This site asks a binder to cover greasy side chains while satisfying the charges beside them. The target is a DUF4298 domain-containing protein from Lawsonella, possibly just one domain of it. Its mostly helical surface places aromatic Y48, Y80, F83 and F84 among acidic E76, D77 and D81, with Q87 and I91 further along the helix.

Target sequence: MDDKKLLARIEEMESILNRLTTLLSEADGLLTEVEGAVPSYEKIKEYYCGPLQREDVEAYDAGKIPPDVPCGILSEDAIYDLFFEYQNTAIHMLELATTMVKTA

Starting binder, a nanobody: QVQLVESGGGLVQAGGSLRLSCAASGSDISKHAMGWYRQAPGKQRELVATILNYGFTIYADSVKGRFTISRDNAKNTVYLQMNSLKPEDTAVYYCRHYDPKRRGTSSYWGQGTQVTVSS

Predicted structure:
């Protein structure tokens, strides 16, 4: 084998190894953070599915919340966007895991 | 130009059942969040149930175990099966179509159908 072909192949494979090793480590870190955030998501669901979010909207409409307090949580659309993104992220993870298992 | 037409409301005795339908046109409901909301006189409109595009469902605590949201994609229709009805379920029920676009997207709402539960 040509010495240049040998070295080029090793360089390419080393580069791929390093990139995949880094990428998988970073992915695991993010997945751990998302796993830890599941209870926080459930807390928002409980807030919206029970009476509390509507009670806080009523307090907002009655002028009881200072105008400089961020109130994005009182928007149904913001909460619906979160539900949608959570579902889509979960489906994406299932599809990716299927691909990775099939190629392992 | 999504249009939503609710039907199936009416008067029912406590403990009874009703099934609401929401026929959609102008949009493929299988790609969107669809839901049921209700508004009693003098109260805010509130969530009853929602079904997301992959079939995940979310229910208000007050209806869990009694109400079931479902859809028939072939008929482009969303349903709400309401069992064990209580007088506090009395309200106008609205169908909602929600597009999760990042631009502060519109919901489309139906005209509403009255549900009255007598004790």
């Amino acid at each position: 084998m040509d010495d240049k072909k040998l070295l080029a192949r090793i360089e390419e494979m080393e580069s791929i190894l390093n990139r995949l090793t880094t990428l998988l480590s970073e992915a695991d870190g993010l997945l751990t953070e998302v796993e830890g955030a599941v209870p926080s998501y459930e807390k928002i669901k409980e807030y919206y599915c029970g009476p509390l979010q509507r009670e806080d909207v009523e307090a907002y409409d009655a002028g009881k919340i200072p105008p400089d307090v961020p109130c994005g949580i009182l928007s149904e659309d913001a909460i619906y966007d979160l539900f949608f993104e959570y579902q889509n992220t979960a489906i994406h993870m299932l599809e990716l895991a299927t691909t990775m298992v099939k190629t392992a | 130009q999504v249009q939503l037409v609710e039907s199936g409301g009416g008067l029912v005795q406590a403990g009874g059942s009703l099934r609401l339908s929401c026929a959609a046109s102008g949009s493929d409901i299988s790609k969107h969040a669809m839901g049921w909301y209700r508004q009693a006189p003098g109260k805010q409109r509130e969530l009853v149930a929602t079904i997301l595009n992959y079939g995940f469902t979310i229910y208000a605590d007050s209806v869990k175990g009694r109400f079931t949201i479902s859809r028939d994609n072939a008929k482009n229709t969303v349903y709400l099966q309401m069992n064990s009805l209580k007088p506090e379920d009395t309200a106008v029920y609205y169908c909602r179509h929600y597009d999760p676009k990042r631009r502060g997207t519109s919901s489309y709402w139906g005209q509403g159908t009255q549900v009255t539960v007598s004790s």

Numbering is sequential along each chain, with no antibody scheme. All structures and outcomes here are computed from predicted models of the interface, not measured. Each step makes two binder mutations in the reference, the best design so far.

## Step 1: Y54N and R102H

Y54N with R102H comes out far behind in the prediction. In CDR2, Y54 lies against target Q87 and I91, and its backbone hydrogen-bonds to Q87. Asparagine keeps that backbone but offers much less surface. R102 in CDR3 has no lasting contact, so the lost ring is the likelier cause, though the variant cannot be placed reliably.

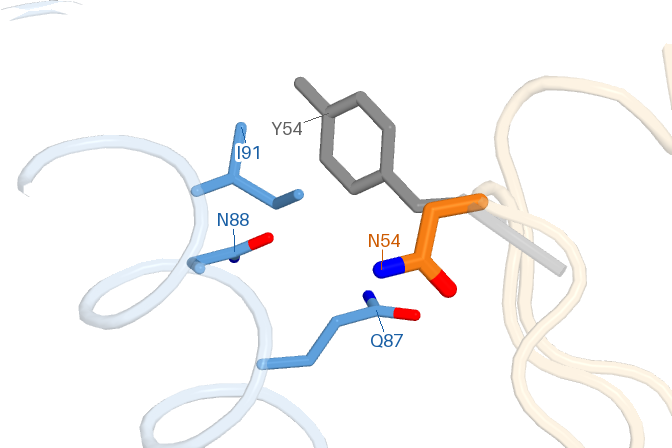
Y54N laid onto the reference pose near target Q87, N88 and I91, with the old side chain gray, the new one orange and the target blue. Dashes in these pictures mark polar contacts in a single prediction; the text goes by what most predictions agree on, which may be fewer bonds.

## Step 2: N53D and R102Q

The prediction puts N53D with R102Q behind. Binder N53 touches target F84 and hydrogen-bonds to Q87. Aspartate cannot donate a side-chain hydrogen bond, and both mutations make the binder more negative opposite an acidic target. Either could matter, but the variant's pose is uncertain.

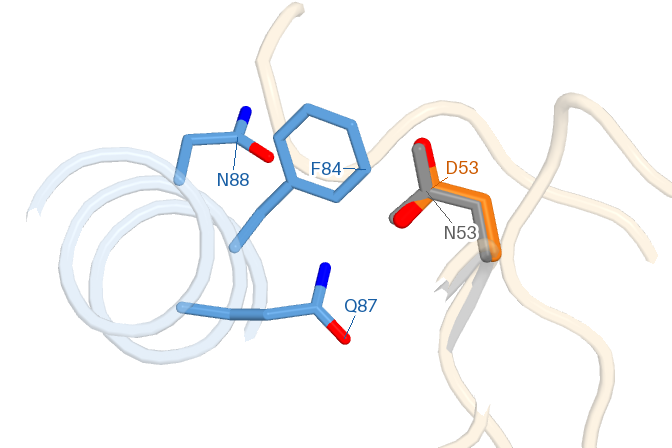
N53D laid onto the reference pose beside target F84, Q87 and N88.

## Step 3: L52K and Y54F

L52K plus Y54F falls far behind. Binder L52 rests on target F83 and Q87, where lysine would probably have to bury a charge. Y54F removes only a hydroxyl and looks milder, but without a dependable pose neither can be singled out.

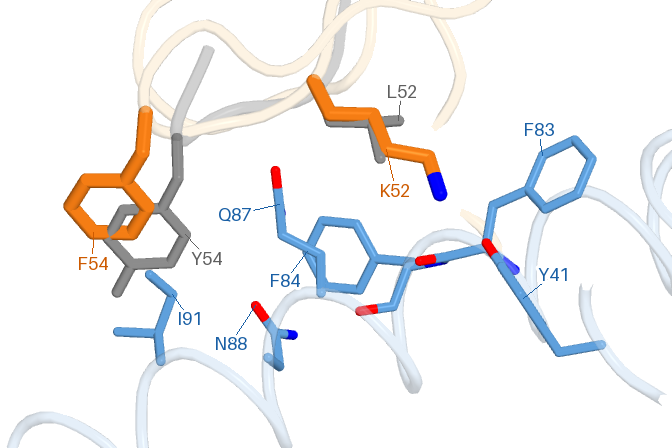
L52K and Y54F laid onto the reference pose near target F83, F84, Q87 and I91.

## Step 4: Y98S and S107L

With Y98S and S107L, the design comes out behind. In CDR3, Y98 covers part of target Y80 and hydrogen-bonds to D81, while S107 only grazes D77. Serine may be too small to cover the ring, and leucine offers an acid no partner. The new contacts are unresolved.

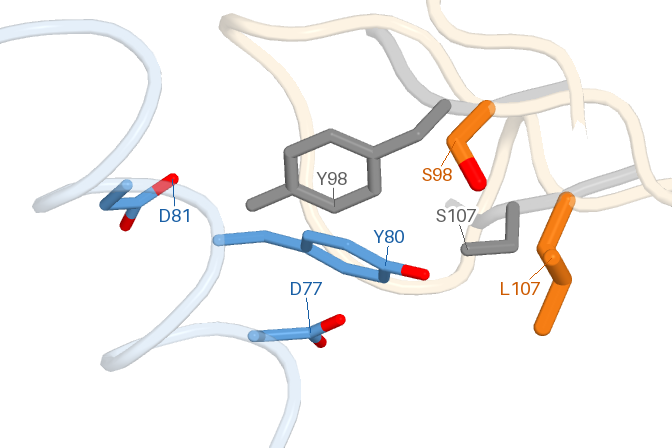
Y98S and S107L near target D77, Y80 and D81.

## Step 5: I58A and Y59W

I58A together with Y59W ends up far behind in the prediction. Binder I58 sits against target F83, and Y59 just brushes C49. Alanine likely leaves a gap, while tryptophan adds bulk at the margin. No clear pose emerges to test either idea.

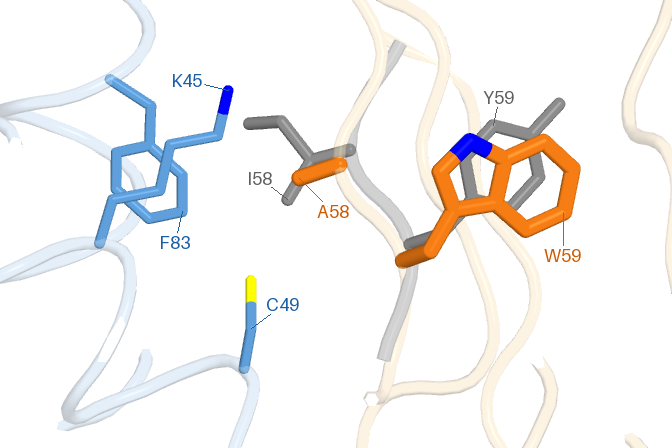
I58A and Y59W near target K45, C49 and F83.

## Step 6: N53L and P100W

The pairing of N53L and P100W comes out behind. Both original residues touch target F84. Leucine gives up the hydrogen bond to target Q87, and tryptophan replaces a compact proline that constrains CDR3. The pose is unreliable, but added hydrophobic bulk alone does not seem to be enough.

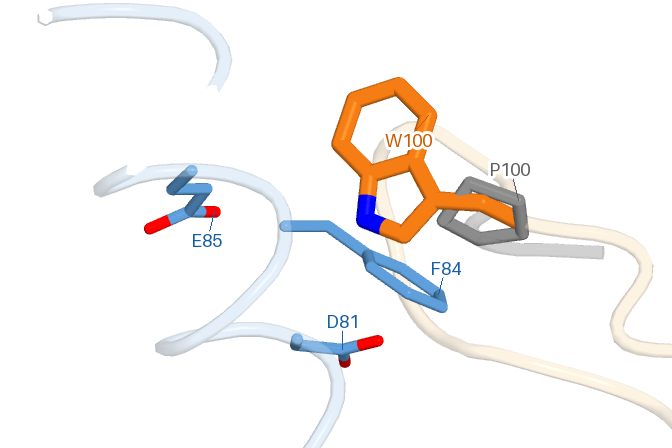
P100W near target D81, F84 and E85.

## Step 7: R96Q and Y98F

R96Q with Y98F lands far behind. Binder R96 forms a salt bridge with target D77 and leans on Y80, and neutral glutamine cannot replace that charge pairing. Y98F also removes the hydroxyl that reaches target D81. Two polar links are thus at stake, and the variant has no trustworthy placement.

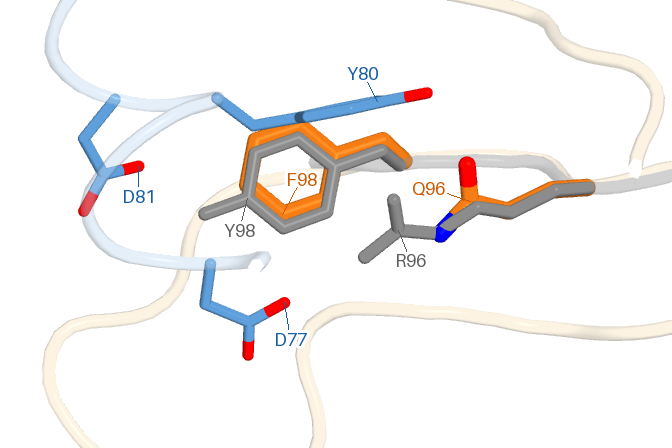
Y98F and R96Q laid onto the reference pose by target D77, Y80 and D81.

## Step 8: H32G and Y98F

H32G with Y98F comes out ahead in the prediction and becomes the reference. F98 loses the hydrogen bond to target D81 but lies against D77, Y80 and F84. In CDR1, H32 has no stable contact, and its replacement glycine skims target F84.

Binder Y37 and R96 gain a hydrogen bond and a salt bridge, respectively, to target E76. Binder Q44 shifts from target V57 to R54, F56 leaves target I91, and R96 leaves target Y80. Neither mutation is isolated, but the tyrosine hydroxyl appears dispensable, which points to R96Q as the problem in step 7.

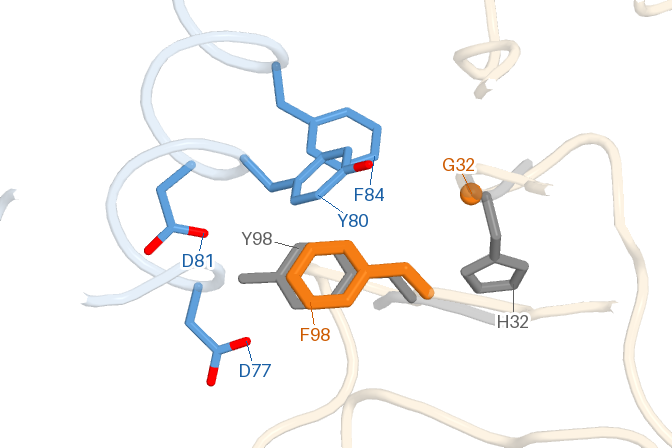
Y98F and H32G near target D77, Y80, D81 and F84.

## Step 9: Y54K and R96Y

Against the new reference, Y54K with R96Y comes out far behind. Tyrosine cannot maintain the salt bridge from R96 to target E76, and lysine exchanges the ring on target Q87 and I91 for a flexible, charged chain. Either loss could explain why the model finds no convincing pose.

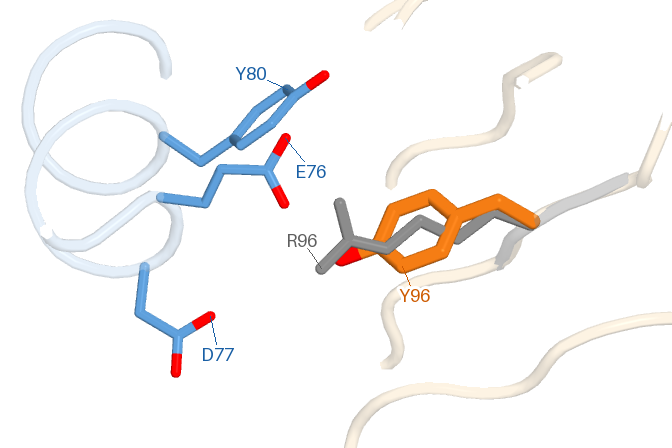
R96Y laid onto the reference pose beside target E76, D77 and Y80.

## Step 10: A33R and F56V

The prediction places A33R with F56V far behind. Binder A33 fits against target F84, where arginine may be too large. Valine shortens the side chain with which F56 meets target Q87. Crowding and lost coverage are both plausible, though the variant's placement is unclear.

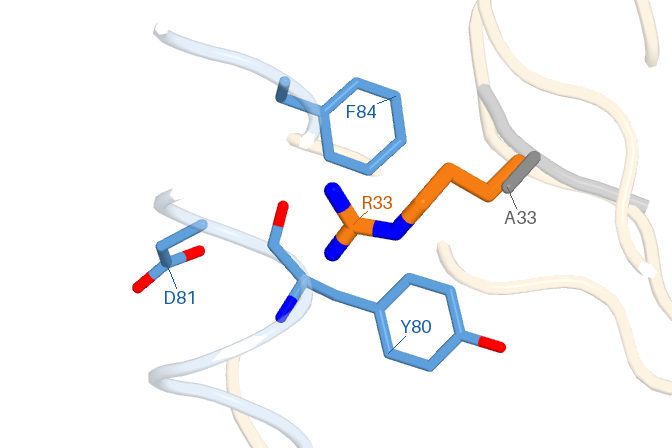
A33R laid onto the reference pose near target Y80, D81 and F84.

## Step 11: L52M and R96L

L52M and R96L leave the design far behind, with no reliable pose. Methionine preserves the hydrophobic character of L52, which now touches target F83, F84 and Q87. R96L removes the charge paired with target E76 and is the stronger suspect, given steps 7 and 9.

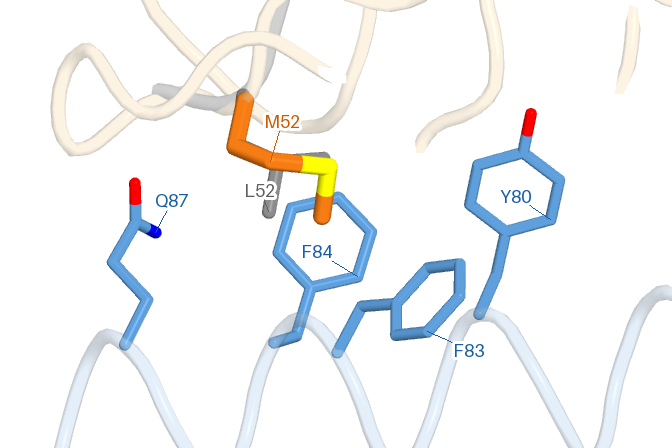
L52M laid onto the reference pose among target Y80, F83, F84 and Q87.

## Step 12: G32S and L52F

G32S with L52F comes out ahead, and both are carried forward. F52 keeps leucine's contacts with target F83, F84 and Q87 and also reaches Y80, so a broad ring plausibly fills this aromatic patch better. S32 makes no lasting contact, although it could influence the loop's shape.

Binder I58 gains contact with target Y48, while Q44 leaves target R54. Binder N53 and the Y54 backbone both lose their hydrogen bonds to target Q87, suggesting that those bonds are not essential.

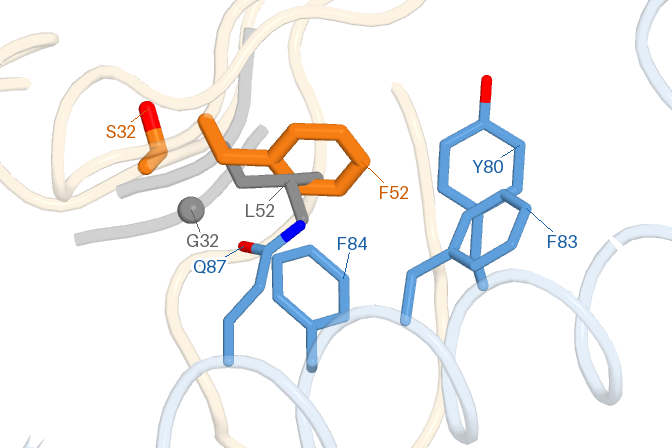
L52F and G32S near target Y80, F83, F84 and Q87.

## Step 13: F52Y and R96E

F52Y combined with R96E comes out far behind in the prediction. Glutamate turns the salt bridge with target E76 into a likely repulsion, and tyrosine brings a hydroxyl into the patch around target Y80, F83 and F84. The pose is uncertain, and the charge reversal may mask any effect of the hydroxyl.

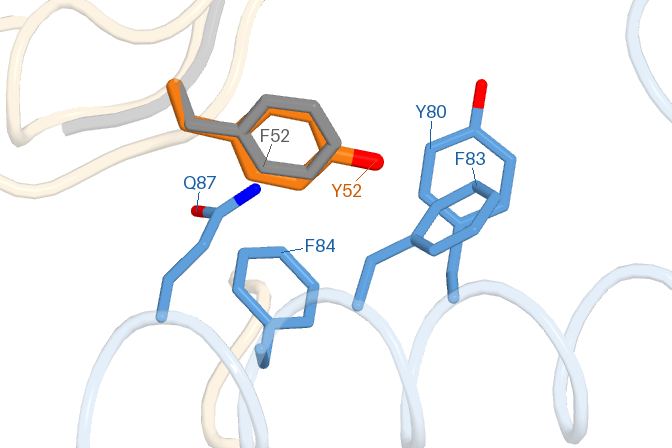
F52Y laid onto the reference pose among target Y80, F83, F84 and Q87.

## Step 14: F56S and R102Y

Behind the reference is where F56S with R102Y ends up. In this reference F56 covers target Q87 and I91, whereas serine only hydrogen-bonds to Q87. Binder position 102 has no consistent contact before or after. R96 gains a salt bridge to target D77, but the added polar links apparently do not repay the lost ring.

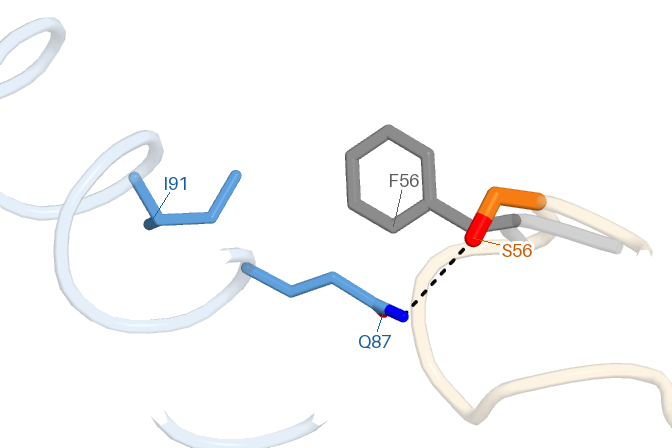
F56S beside target Q87 and I91.

## Step 15: T50L and G104E

T50L with G104E comes out far behind. Binder T50 both touches and hydrogen-bonds to target Y80, while leucine merely grazes F83. G104 brushes target D81, and glutamate there finds no steady partner near that like charge.

Three other links disappear: binder A33 to target F84, Y37 to target E76, and I58 to target Y48. This suggests a disturbed fit across the site, which either mutation could cause.

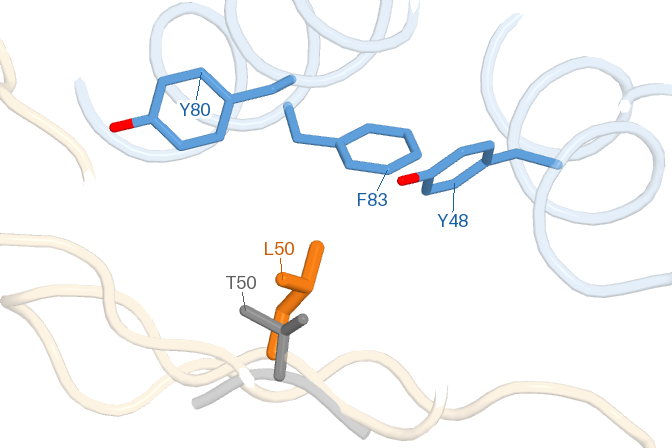
T50L near target Y48, Y80 and F83.

## Step 16: Y54E and F56L

The prediction leaves Y54E with F56L far behind. Both original rings rest on target I91, and F56 also meets Q87. Glutamate puts a charge beside a hydrocarbon side chain, and leucine offers less surface. No firm pose results, but the two rings may serve as a cap over target I91.

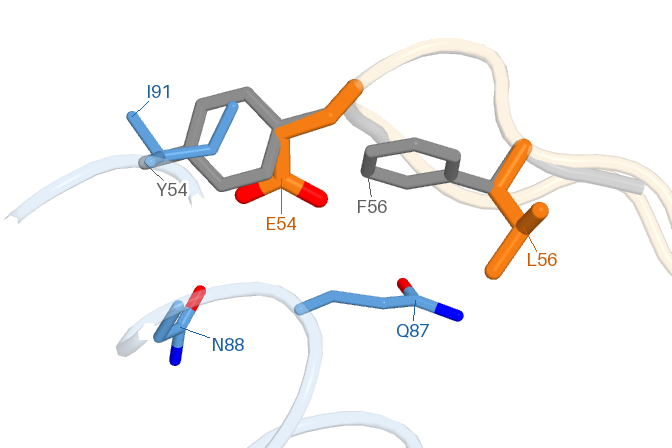
Y54E and F56L laid onto the reference pose near target Q87, N88 and I91.

## Step 17: T50E and F52I

T50E plus F52I also comes out far behind. Glutamate replaces the small hydroxyl-bearing side chain at target Y80 with a longer, charged one. Branched isoleucine probably cannot span target Y80, F83, F84 and Q87 as F52 does. With the pose unresolved, their effects cannot be separated.

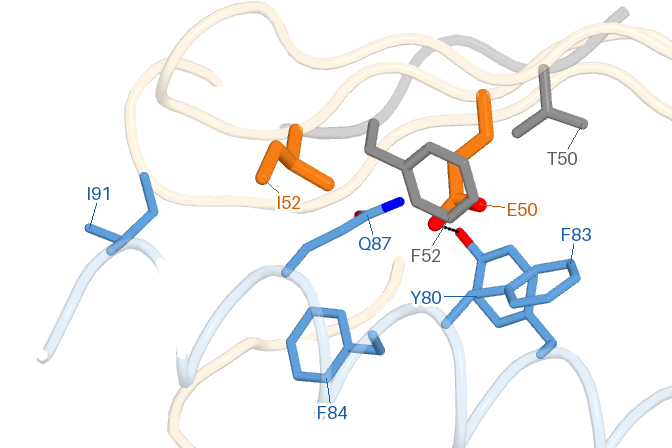
F52I and T50E near target Y80, F83, F84 and Q87.

## Step 18: F98L and R103K

F98L with R103K comes out ahead in the prediction and becomes the reference. L98 lies on target Y80 just as F98 does, so that contact seems not to need a ring. R103 skims target D81, while K103 has no persistent contact, and binder Y37 loses its hydrogen bond to target E76. These contacts do not explain the gain.

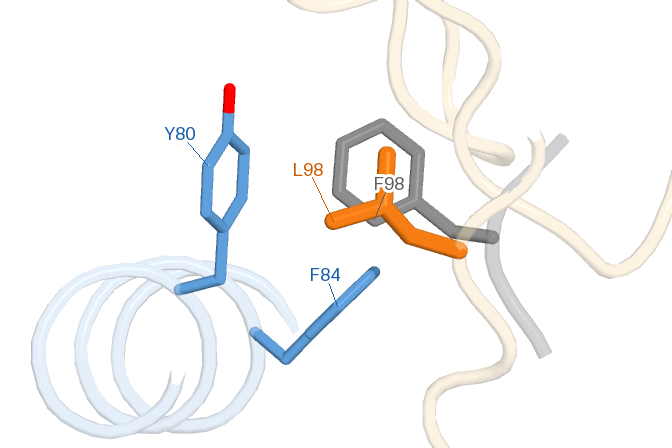
F98L beside target Y80 and F84.

## What the target wants

The best design carries H32S, L52F, Y98L and R103K relative to the start. It comes out far ahead of the start in the prediction, with moderate confidence in the modelled interface.

Its sequence: QVQLVESGGGLVQAGGSLRLSCAASGSDISKSAMGWYRQAPGKQRELVATIFNYGFTIYADSVKGRFTISRDNAKNTVYLQMNSLKPEDTAVYYCRHLDPKRKGTSSYWGQGTQVTVSS

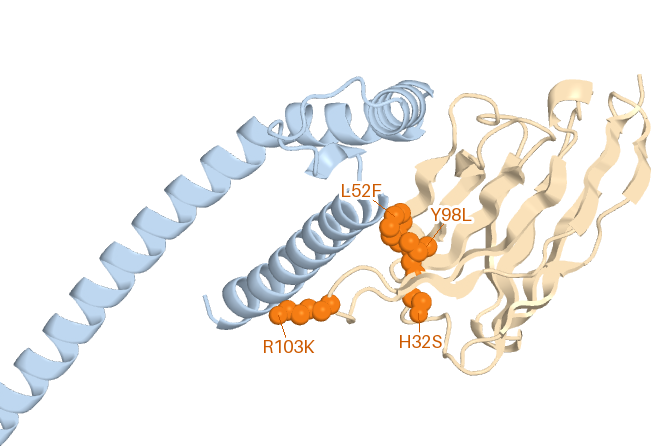
The whole final complex, with the target pale blue, the binder pale orange and side chains that differ from the start as orange spheres.

The predictions favor close, mostly nonpolar coverage of target Y80, F83 and F84. Binder F52 spans all three, L98 meets Y80, I58 meets F83, and compact A33 and P100 meet F84. Small, polar T50 hydrogen-bonds to target Y80. Further along, the predictions favor keeping aromatic Y54 and F56 over target I91 and Q87.

They also favor arginine at binder position 96, paired with target E76 and D77. Every variant that replaces it falls far behind, though each carries a second mutation. The framework contributes too: Y37 hydrogen-bonds to target Y48 and Y80, L47 rests on target Y48 and C49, E46 pairs with target R54, and the D61 backbone bonds to target C49. These framework positions are never varied, so their importance is untested.

As inferences from paired mutations, the predictions argue against putting charges into the aromatic patch, adding acids near the target's own, enlarging binder positions 33 and 50, or trading a well-seated ring for a small polar side chain.